A tyrosine on a loop of FliW, a flagellar assembly factor from Nitrospinota, marked this binding site: both the second and third helices of the 90-residue minibinder leaned on it. All structures and binding effects described here were predicted by computation, and none was measured in a laboratory.

Target sequence: MQFETVRFGLIEFDEEDVLEFPVGIYGFEREQRFVLVPFDPNIDCPLQWLQSLTTPGLAFVVTDPYAFMPDYRWSLSLEEERQVDKDGADEISVLIIVTVPDAYTDMTGNFLAPLVINPRTRLARQVVLTTVEYDTRHYLLPDEVRAGAKIAAE

Starting binder: RSVKEVELDFLQSLIDELEKVDDPDGKKVLKKVEVVYQQAYNTFGQLSDQDIKDTMIEILEILIGDFEAVGGPVAKVAQMAKGRLAILKQ

Folding the sequences together gives this model.
Amino acid sequence: MQFETVRFGLIEFDEEDVLEFPVGIYGFEREQRFVLVPFDPNIDCPLQWLQSLTTPGLAFVVTDPYAFMPDYRWSLSLEEERQVDKDGADEISVLIIVTVPDAYTDMTGNFLAPLVINPRTRLARQVVLTTVEYDTRHYLLPDEVRAGAKIAAE
Amino acid sequence: RSVKEVELDFLQSLIDELEKVDDPDGKKVLKKVEVVYQQAYNTFGQLSDQDIKDTMIEILEILIGDFEAVGGPVAKVAQMAKGRLAILKQ
């Protein structure tokens, strides 16, 4: 399958690679089909692009929250489990949306509203966590790395 | 101001008004608008002006539904969103 994108030009993917968001991403409900694209194919990093298969210019930067917060905690309601067709044996994957500013060392993650993905069904949704208090803009890199980058740029 | 800046400033105005609301359901909706703001901030730079407008229409329709579910505590915010939606649909 092929799709023309603003950022990557023409991409090729298999139907099995498509992530289905039946209710879309919150505030972006027409955005129901996505594929993951490596952030940089030449670098082994935890960042990926979640590219819309509906809107060529729409892509989110996403990452594994455990790469930056090993104690990250989240849970699903029964309704949220049904929306990704979760069986009791299923292991749900989680991603968070990342904001990458010009000074990339100041990148932040939205730990409050993760994307949850059932790898077996390829169904996904965004959830807004209610049982824990996380920020929508949590810095991903340690303060000392960020402070060092500011000194080097001055 | 660019279309991106105008629409992000509008979403920020919704956040500013919701921060004044002392209501548990108002605070939950505030968090939802903050999520939407950040996701718009992340994506609008790569969208055409028309795609931004179309996306804002969808955002506002969803948010208005959430505001109306809360009702009186966020009635002002609901009216702000409806006003912007009407302008975008012209």
């Amino acid at each position: 399958m092929q799709f023309e994108t603003v950022r990557f030009g023409l991409i090729e993917f298999d139907e099995e690679d498509v992530l289905e968001f039946p209710v879309g991403i919150y505030g972006f409900e027409r955005e129901q089909r996505f594929v993951l694209v490596p952030f940089d194919p030449n670098i082994d990093c935890p960042l990926q692009w979640l590219q819309s298969l509906t809107t060529p210019g729409l892509a989110f930067v996403v990452t594994d929250p455990y790469a930056f917060m090993p104690d990250y905690r989240w849970s699903l309601s029964l309704e949220e489990e049904r929306q990704v067709d979760k069986d009791g044996a299923d292991e749900i994957s989680v991603l968070i949306i990342v904001t990458v500013p010009d000074a990339y060392t100041d990148m932040t993650g939205n730990f409050l509203a993760p994307l949850v993905i059932n790898p077996r069904t390829r169904l996904a949704r965004q959830v807004v966590l209610t049982t824990v208090e996380y920020d929508t803009r949590h810095y991903l890199l340690p303060d000392e790395v960020r402070a060092g980058a500011k000194i080097a740029a001055e | 101001r660019s279309v991106k800046e105008v629409e992000l400033d509008f979403l920020q105005s919704l956040i500013d008004e919701l921060e004044k609301v002392d209501d548990p359901d108002g605070k939950k909706v505030l968090k939802k608008v903050e999520v939407v703001y950040q996701q718009a901030y992340n994506t609008f730079g790569q969208l055409s002006d028309q795609d931004i407008k179309d996306t804002m229409i969808e955002i506002l329709e969803i948010l208005i539904g959430d505001f109306e579910a809360v009702g009186g505590p966020v009635a002002k915010v609901a009216q702000m969103a409806k006003g912007r939606l009407a302008i975008l649909k012209q």

That tyrosine was the target's Tyr26. Binder helix 2 ran past it toward the target's Phe28, Phe60 and Thr99, while helix 3 lay along the target loop from Tyr26 to Arg30. Below, replaced residues always belong to the binder and their contact partners to FliW. Each mutant was compared with its parent, the best design up to that point.

The first mutant had lysine in place of Glu34, a helix 2 residue with no steady target contact. Predicted binding improved, and this became the parent. Lys34 only grazed the target's Thr136, so the charge reversal may have mattered more than any direct contact.

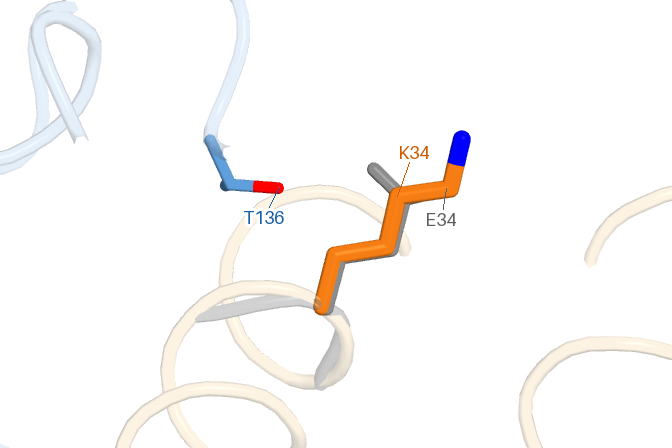
Lysine (orange) in place of Glu34 (gray), with the target's Thr136 (blue). Dashes in these pictures mark polar contacts in a single prediction; a bond that most other predictions lack is treated as absent in the text.

Next came arginine in place of Lys31, asparagine in place of Asp51 and aspartate in place of Glu58. Lys31, on helix 2, had rested on Leu112 and hydrogen-bonded to the Thr130 backbone. On helix 3, Asp51 had brushed the target's Arg30 and Thr55, and Glu58 had formed a salt bridge with Arg30. The binder bearing these replacements was predicted to engage FliW about as tightly as the parent, which was kept. Arg31 lost the hydrogen bond and Asn51 had no steady partner, but the Leu112 contact and the salt bridge survived, perhaps explaining the tie.

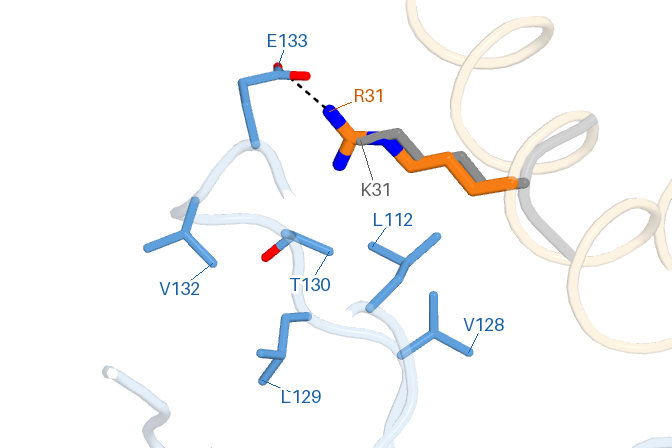
Arginine in place of Lys31, with the target's Leu112, Val128 and Thr130.

Another mutant had aspartate in place of Asn42, which sat on helix 2 and hydrogen-bonded to Thr99. In the model this left the binder no more or less sticky, and the parent stayed. Asp42 made the same bond, probably because a similarly sized carboxylate can also accept a hydrogen bond from threonine.

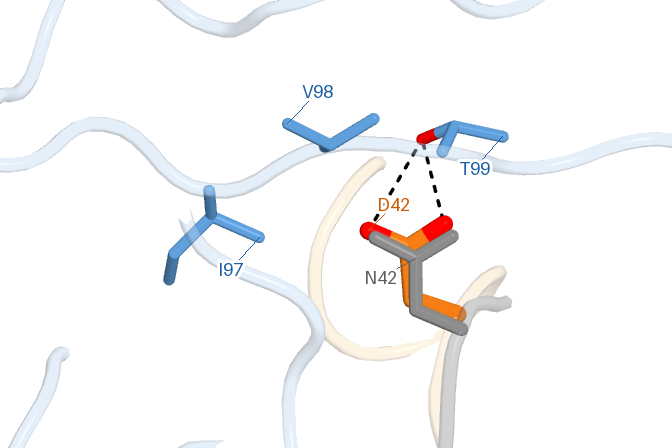
Aspartate in place of Asn42, with the target's Ile97, Val98 and Thr99.

Glutamate in place of Lys32 reversed the charge of a helix 2 residue lying against Tyr26. Computed binding remained comparable, and Lys32 was retained. Glu32 lay against the same ring, suggesting that this contact depended little on charge.

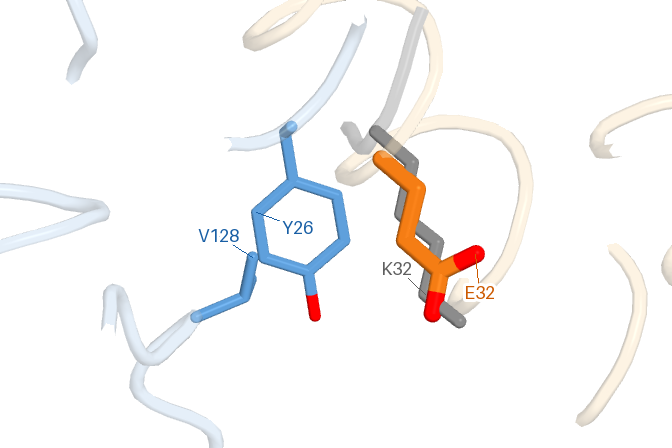
Glutamate in place of Lys32, with the target's Tyr26 and Val128.

The next mutant combined methionine in place of Gln38, isoleucine in place of Gln46 and alanine in place of Glu58. On helix 2, Gln38 had hydrogen-bonded to Thr99 and touched Arg137, and Gln46 had touched Arg7; Glu58 had paired with Arg30. This binder was expected to hold FliW about as tightly as the parent and was set aside. Met38 rested on Thr99 and Arg137, Ile46 met Val6, and Ala58 scarcely reached Arg30. Either the lost polar interactions were worth little or new nonpolar contact offset them.

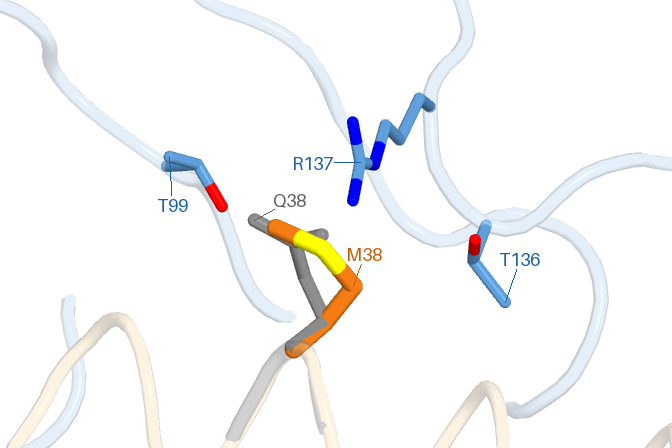
Methionine in place of Gln38, with the target's Thr99, Thr136 and Arg137.

Then came asparagine in place of Lys32, phenylalanine in place of Gln46 and valine in place of Leu63. Lys32 had contacted Tyr26, Gln46 had contacted Arg7, and Leu63 on helix 3 had just brushed Tyr26. Together they left modelled stickiness about the same, so none was kept. Asn32 added a hydrogen bond to Tyr26, Phe46 stayed on Arg7, and Val63 had no lasting contact. These looked like tolerant positions.

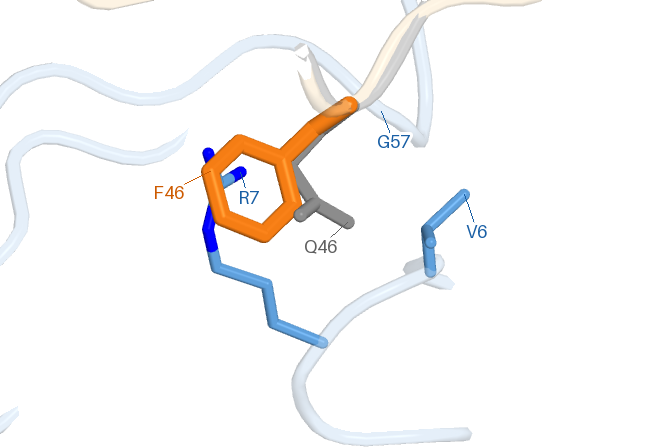
Phenylalanine in place of Gln46, with the target's Val6, Arg7 and Gly57.

Valine in place of Gln39 was tried with leucine in place of Asn42 and aspartate in place of Glu58. Gln39 had reached from helix 2 among Phe28, Phe60 and Ile97, hydrogen-bonding to Gln126 and the Tyr26 backbone. Asn42 had bonded to Thr99, and Glu58 to Arg30. Predicted binding deteriorated, and the parent stood. Val39 touched Ile25 and both phenylalanines, and Leu42 touched Thr99, but neither side chain could form hydrogen bonds. Since Asp58 kept the salt bridge, the likely cost lay at binder position 39, 42 or both, where greasy groups may have left polar partners unsatisfied.

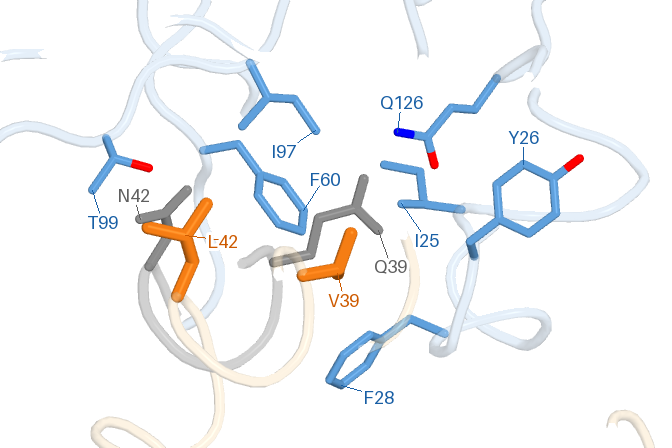
Valine in place of Gln39 and leucine in place of Asn42, with the target's Tyr26, Phe60, Thr99 and Gln126.

Glutamine in place of Glu58 removed the charge that had paired with Arg30. The resulting binder was predicted to engage FliW about as tightly as the parent and was not adopted. Gln58 still lay against Arg30 and hydrogen-bonded to it, so the salt bridge appeared dispensable.

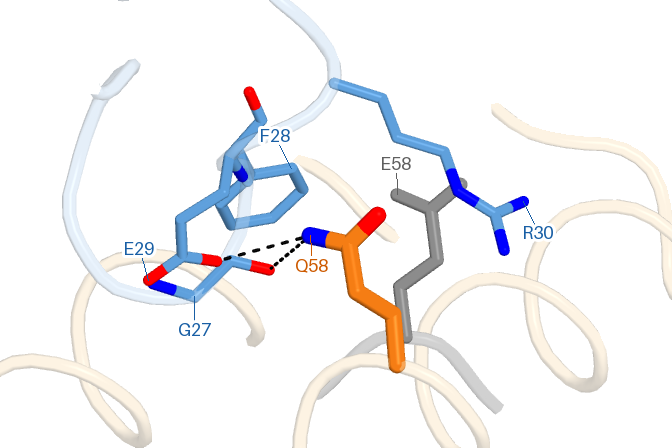
Glutamine in place of Glu58, with the target's loop from Gly27 to Arg30.

Tyrosine in place of Asn42 came with alanine in place of Leu47. Asn42 had bonded to Thr99, while Leu47, in a binder loop, had rested on the target's Leu58. In the model, the pair rendered the binder far less sticky, and both were dropped. Tyr42 gave up Thr99 for Phe60, and Ala47 made no steady contact. A bulky ring may have fitted poorly where a small polar group had sat, though the loss of the leucine could also have contributed.

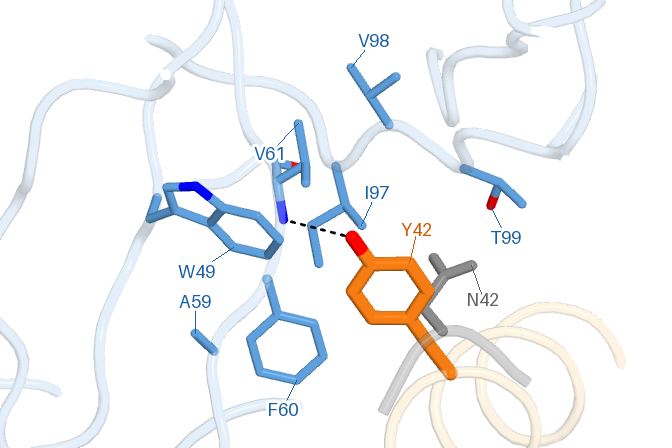
Tyrosine in place of Asn42, with the target's Phe60, Ile97 and Thr99.

Aspartate in place of Glu58, the partner of the target's Arg30, was then tested alone. Computed binding remained comparable, and the parent was unchanged. Asp58 preserved the salt bridge, presumably because the long, flexible arginine could accommodate a shorter acid.

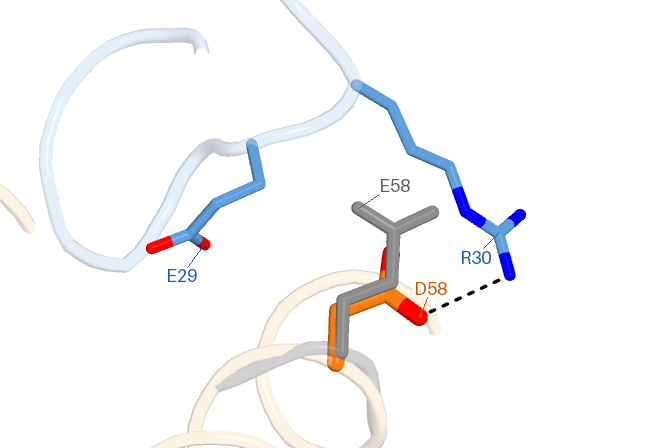
Aspartate in place of Glu58, with the target's Glu29 and Arg30.

Aspartate in place of Lys32 put a short acid where the lysine had lain on Tyr26. This binder was expected to grip FliW about as tightly as the parent, which stayed. Asp32 touched Tyr26 and hydrogen-bonded to it. Such a bond may gain little when it merely replaces one to water.

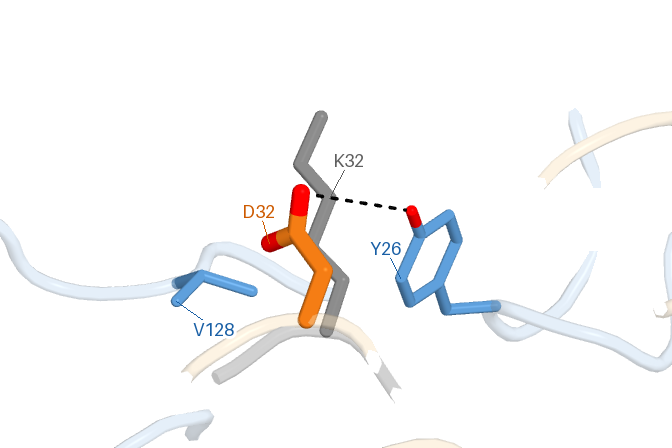
Aspartate in place of Lys32, with the target's Tyr26 and Val128.

Methionine in place of Lys32 offered the same tyrosine a nonpolar neighbor. It made the binder no more or less sticky in the model and was not carried forward. Met32 reached Val128 as well as Tyr26, but apparently this position had little preference among charged, polar and greasy side chains.

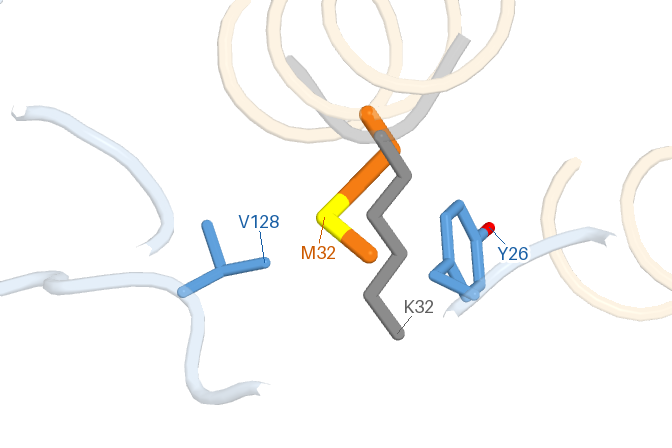
Methionine in place of Lys32, with the target's Tyr26 and Val128.

Asparagine in place of Gln39 was paired with isoleucine in place of the binder's Thr55. Gln39 had bonded to Gln126 and the Tyr26 backbone amid Phe28, Phe60 and Ile97; Thr55, on helix 3, had touched Phe28 and hydrogen-bonded to Arg30. Predicted binding improved, making this the new parent. Asn39 kept the glutamine's hydrogen bonds and aromatic neighbors but no longer met Ile97, and Ile55 touched only Phe28. The binder's Val35 and Val36 gained contact with Tyr26 and Gly27, respectively. The shorter amide may have let helix 2 settle closer, although neither replacement was tested alone.

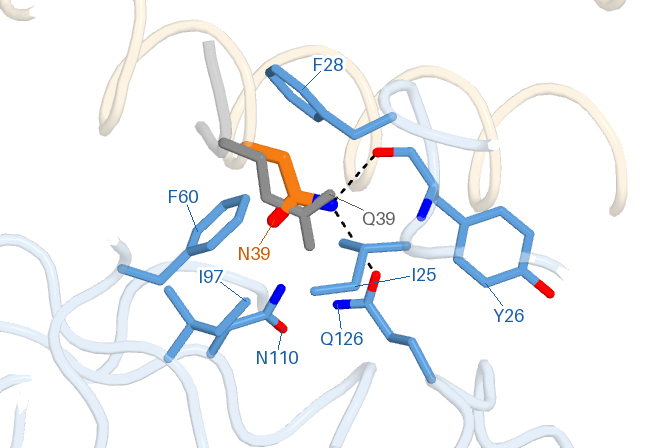
Asparagine in place of Gln39, with the target's Tyr26, Phe28, Phe60 and Gln126.

On this parent, arginine in place of Lys31 altered a residue that now rested on Val128. The binder bearing it was computed to engage FliW about as tightly as the parent, so lysine stayed. Arg31 spanned Leu112 and Val128, but the added contact seemed to be worth little by itself.

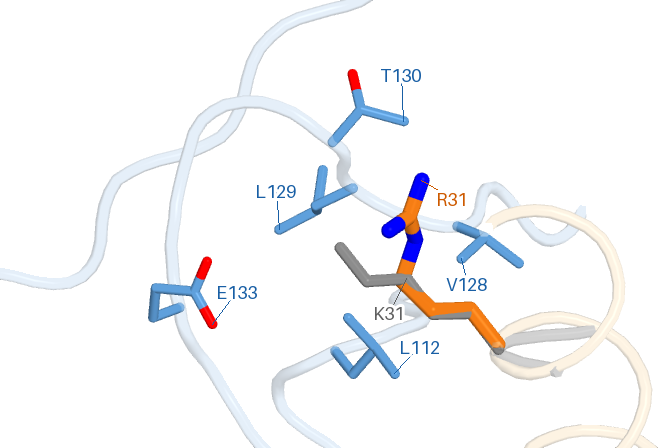
Arginine in place of Lys31, with the target's Leu112 and Val128.

Tryptophan in place of Phe44 was combined with tyrosine in place of Glu58. Phe44, on helix 2, had touched Phe28, and Glu58 had paired with Arg30. The replacements left predicted stickiness much as before, and neither was kept. Trp44 stayed on Phe28, and Tyr58 lay against Arg30 without a salt bridge, again suggesting that the charge pair was optional.

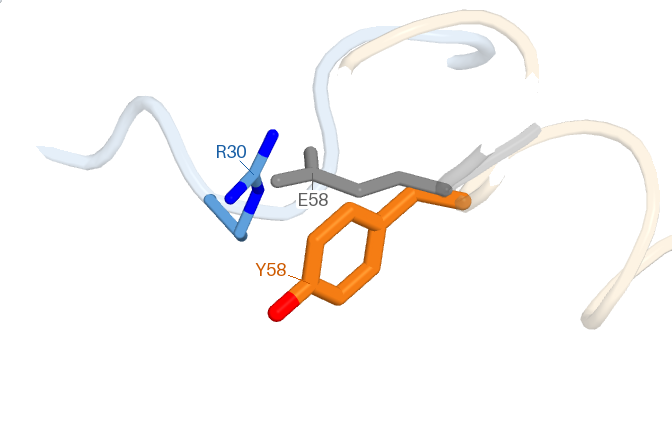
Tyrosine in place of Glu58, with the target's Arg30.

Another mutant had arginine in place of Lys31, glutamine in place of Asp51 and threonine back in place of Ile55. Lys31 had touched Val128, Asp51 had lacked a steady partner, and Ile55 had touched Phe28. Modelled binding improved, and all three passed into the new parent. Arg31 contacted Leu112 and Val128, Gln51 grazed the target's Thr55, and the binder's restored Thr55 stayed on Phe28. These contacts did not explain the gain, since arginine alone had made no clear difference. The result did suggest that Ile55 had been unnecessary.

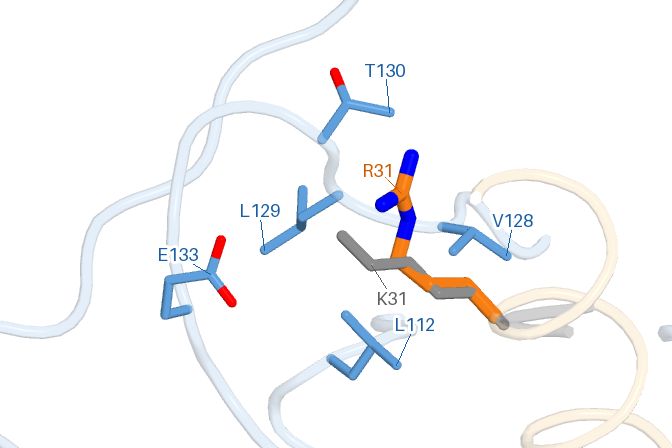
Arginine in place of Lys31, with the target's Leu112, Val128 and Glu133.

Histidine in place of Asn39 was tried with methionine in place of Ile62. Asn39 had bonded to Gln126 and the Tyr26 backbone beside Phe28 and Phe60, and Ile62 on helix 3 had touched Glu29. This binder was predicted to engage FliW less tightly than the parent, which was retained. His39 kept those hydrogen bonds and also pressed against Ile25, Tyr26 and Ile97, while Met62 stayed on Glu29. Elsewhere, the binder's Gln38 lost Thr136 and its Phe44 lost Phe28. The ring may have crowded the pocket, though a cost from methionine could not be excluded.

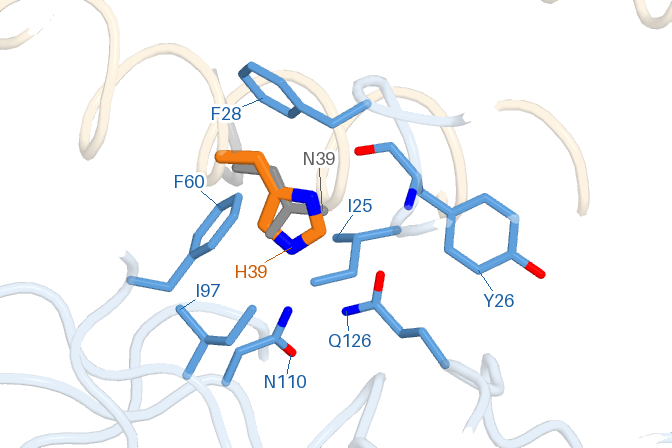
Histidine in place of Asn39, with the target's Ile25, Tyr26, Phe28, Phe60, Ile97 and Gln126.

The best design overall carried arginine in place of Lys31, lysine in place of Glu34, asparagine in place of Gln39 and glutamine in place of Asp51. Its predicted binding was far better than that of the starting binder, and its interface was modelled with confidence.

Final binder: RSVKEVELDFLQSLIDELEKVDDPDGKKVLRKVKVVYQNAYNTFGQLSDQQIKDTMIEILEILIGDFEAVGGPVAKVAQMAKGRLAILKQ

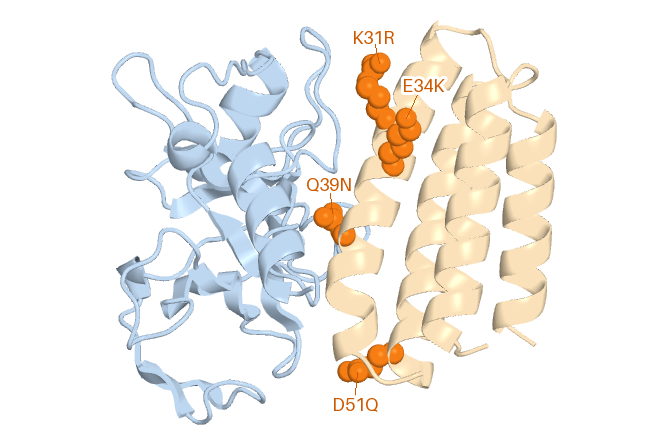
The final complex, with FliW in pale blue, the binder in pale orange and side chains that differ from the start as orange spheres.

The predictions favored an interface carried mainly by binder helix 2. At position 39 they favored a compact amide, able to sit beside the target's Phe28 and Phe60 while bonding to Gln126 and the Tyr26 backbone. Position 42 suited a small polar partner for the target's Thr99, either asparagine or aspartate. Around these, the binder's Val35 and Val36 covered Tyr26 and its Thr43 met both phenylalanines, though those three were never varied. Lysine was preferred to glutamate at position 34, whereas Arg31 and Gln51 featured in a gain only as part of a combination.

Binder positions 32, 46 and 58 accepted varied chemistry, and new contacts there brought no clear predicted benefit. The things to avoid, judging from combined replacements, were ring-bearing or purely nonpolar side chains at binder positions 39 and 42, where the predictions favored small groups that satisfied FliW's hydrogen-bonding partners.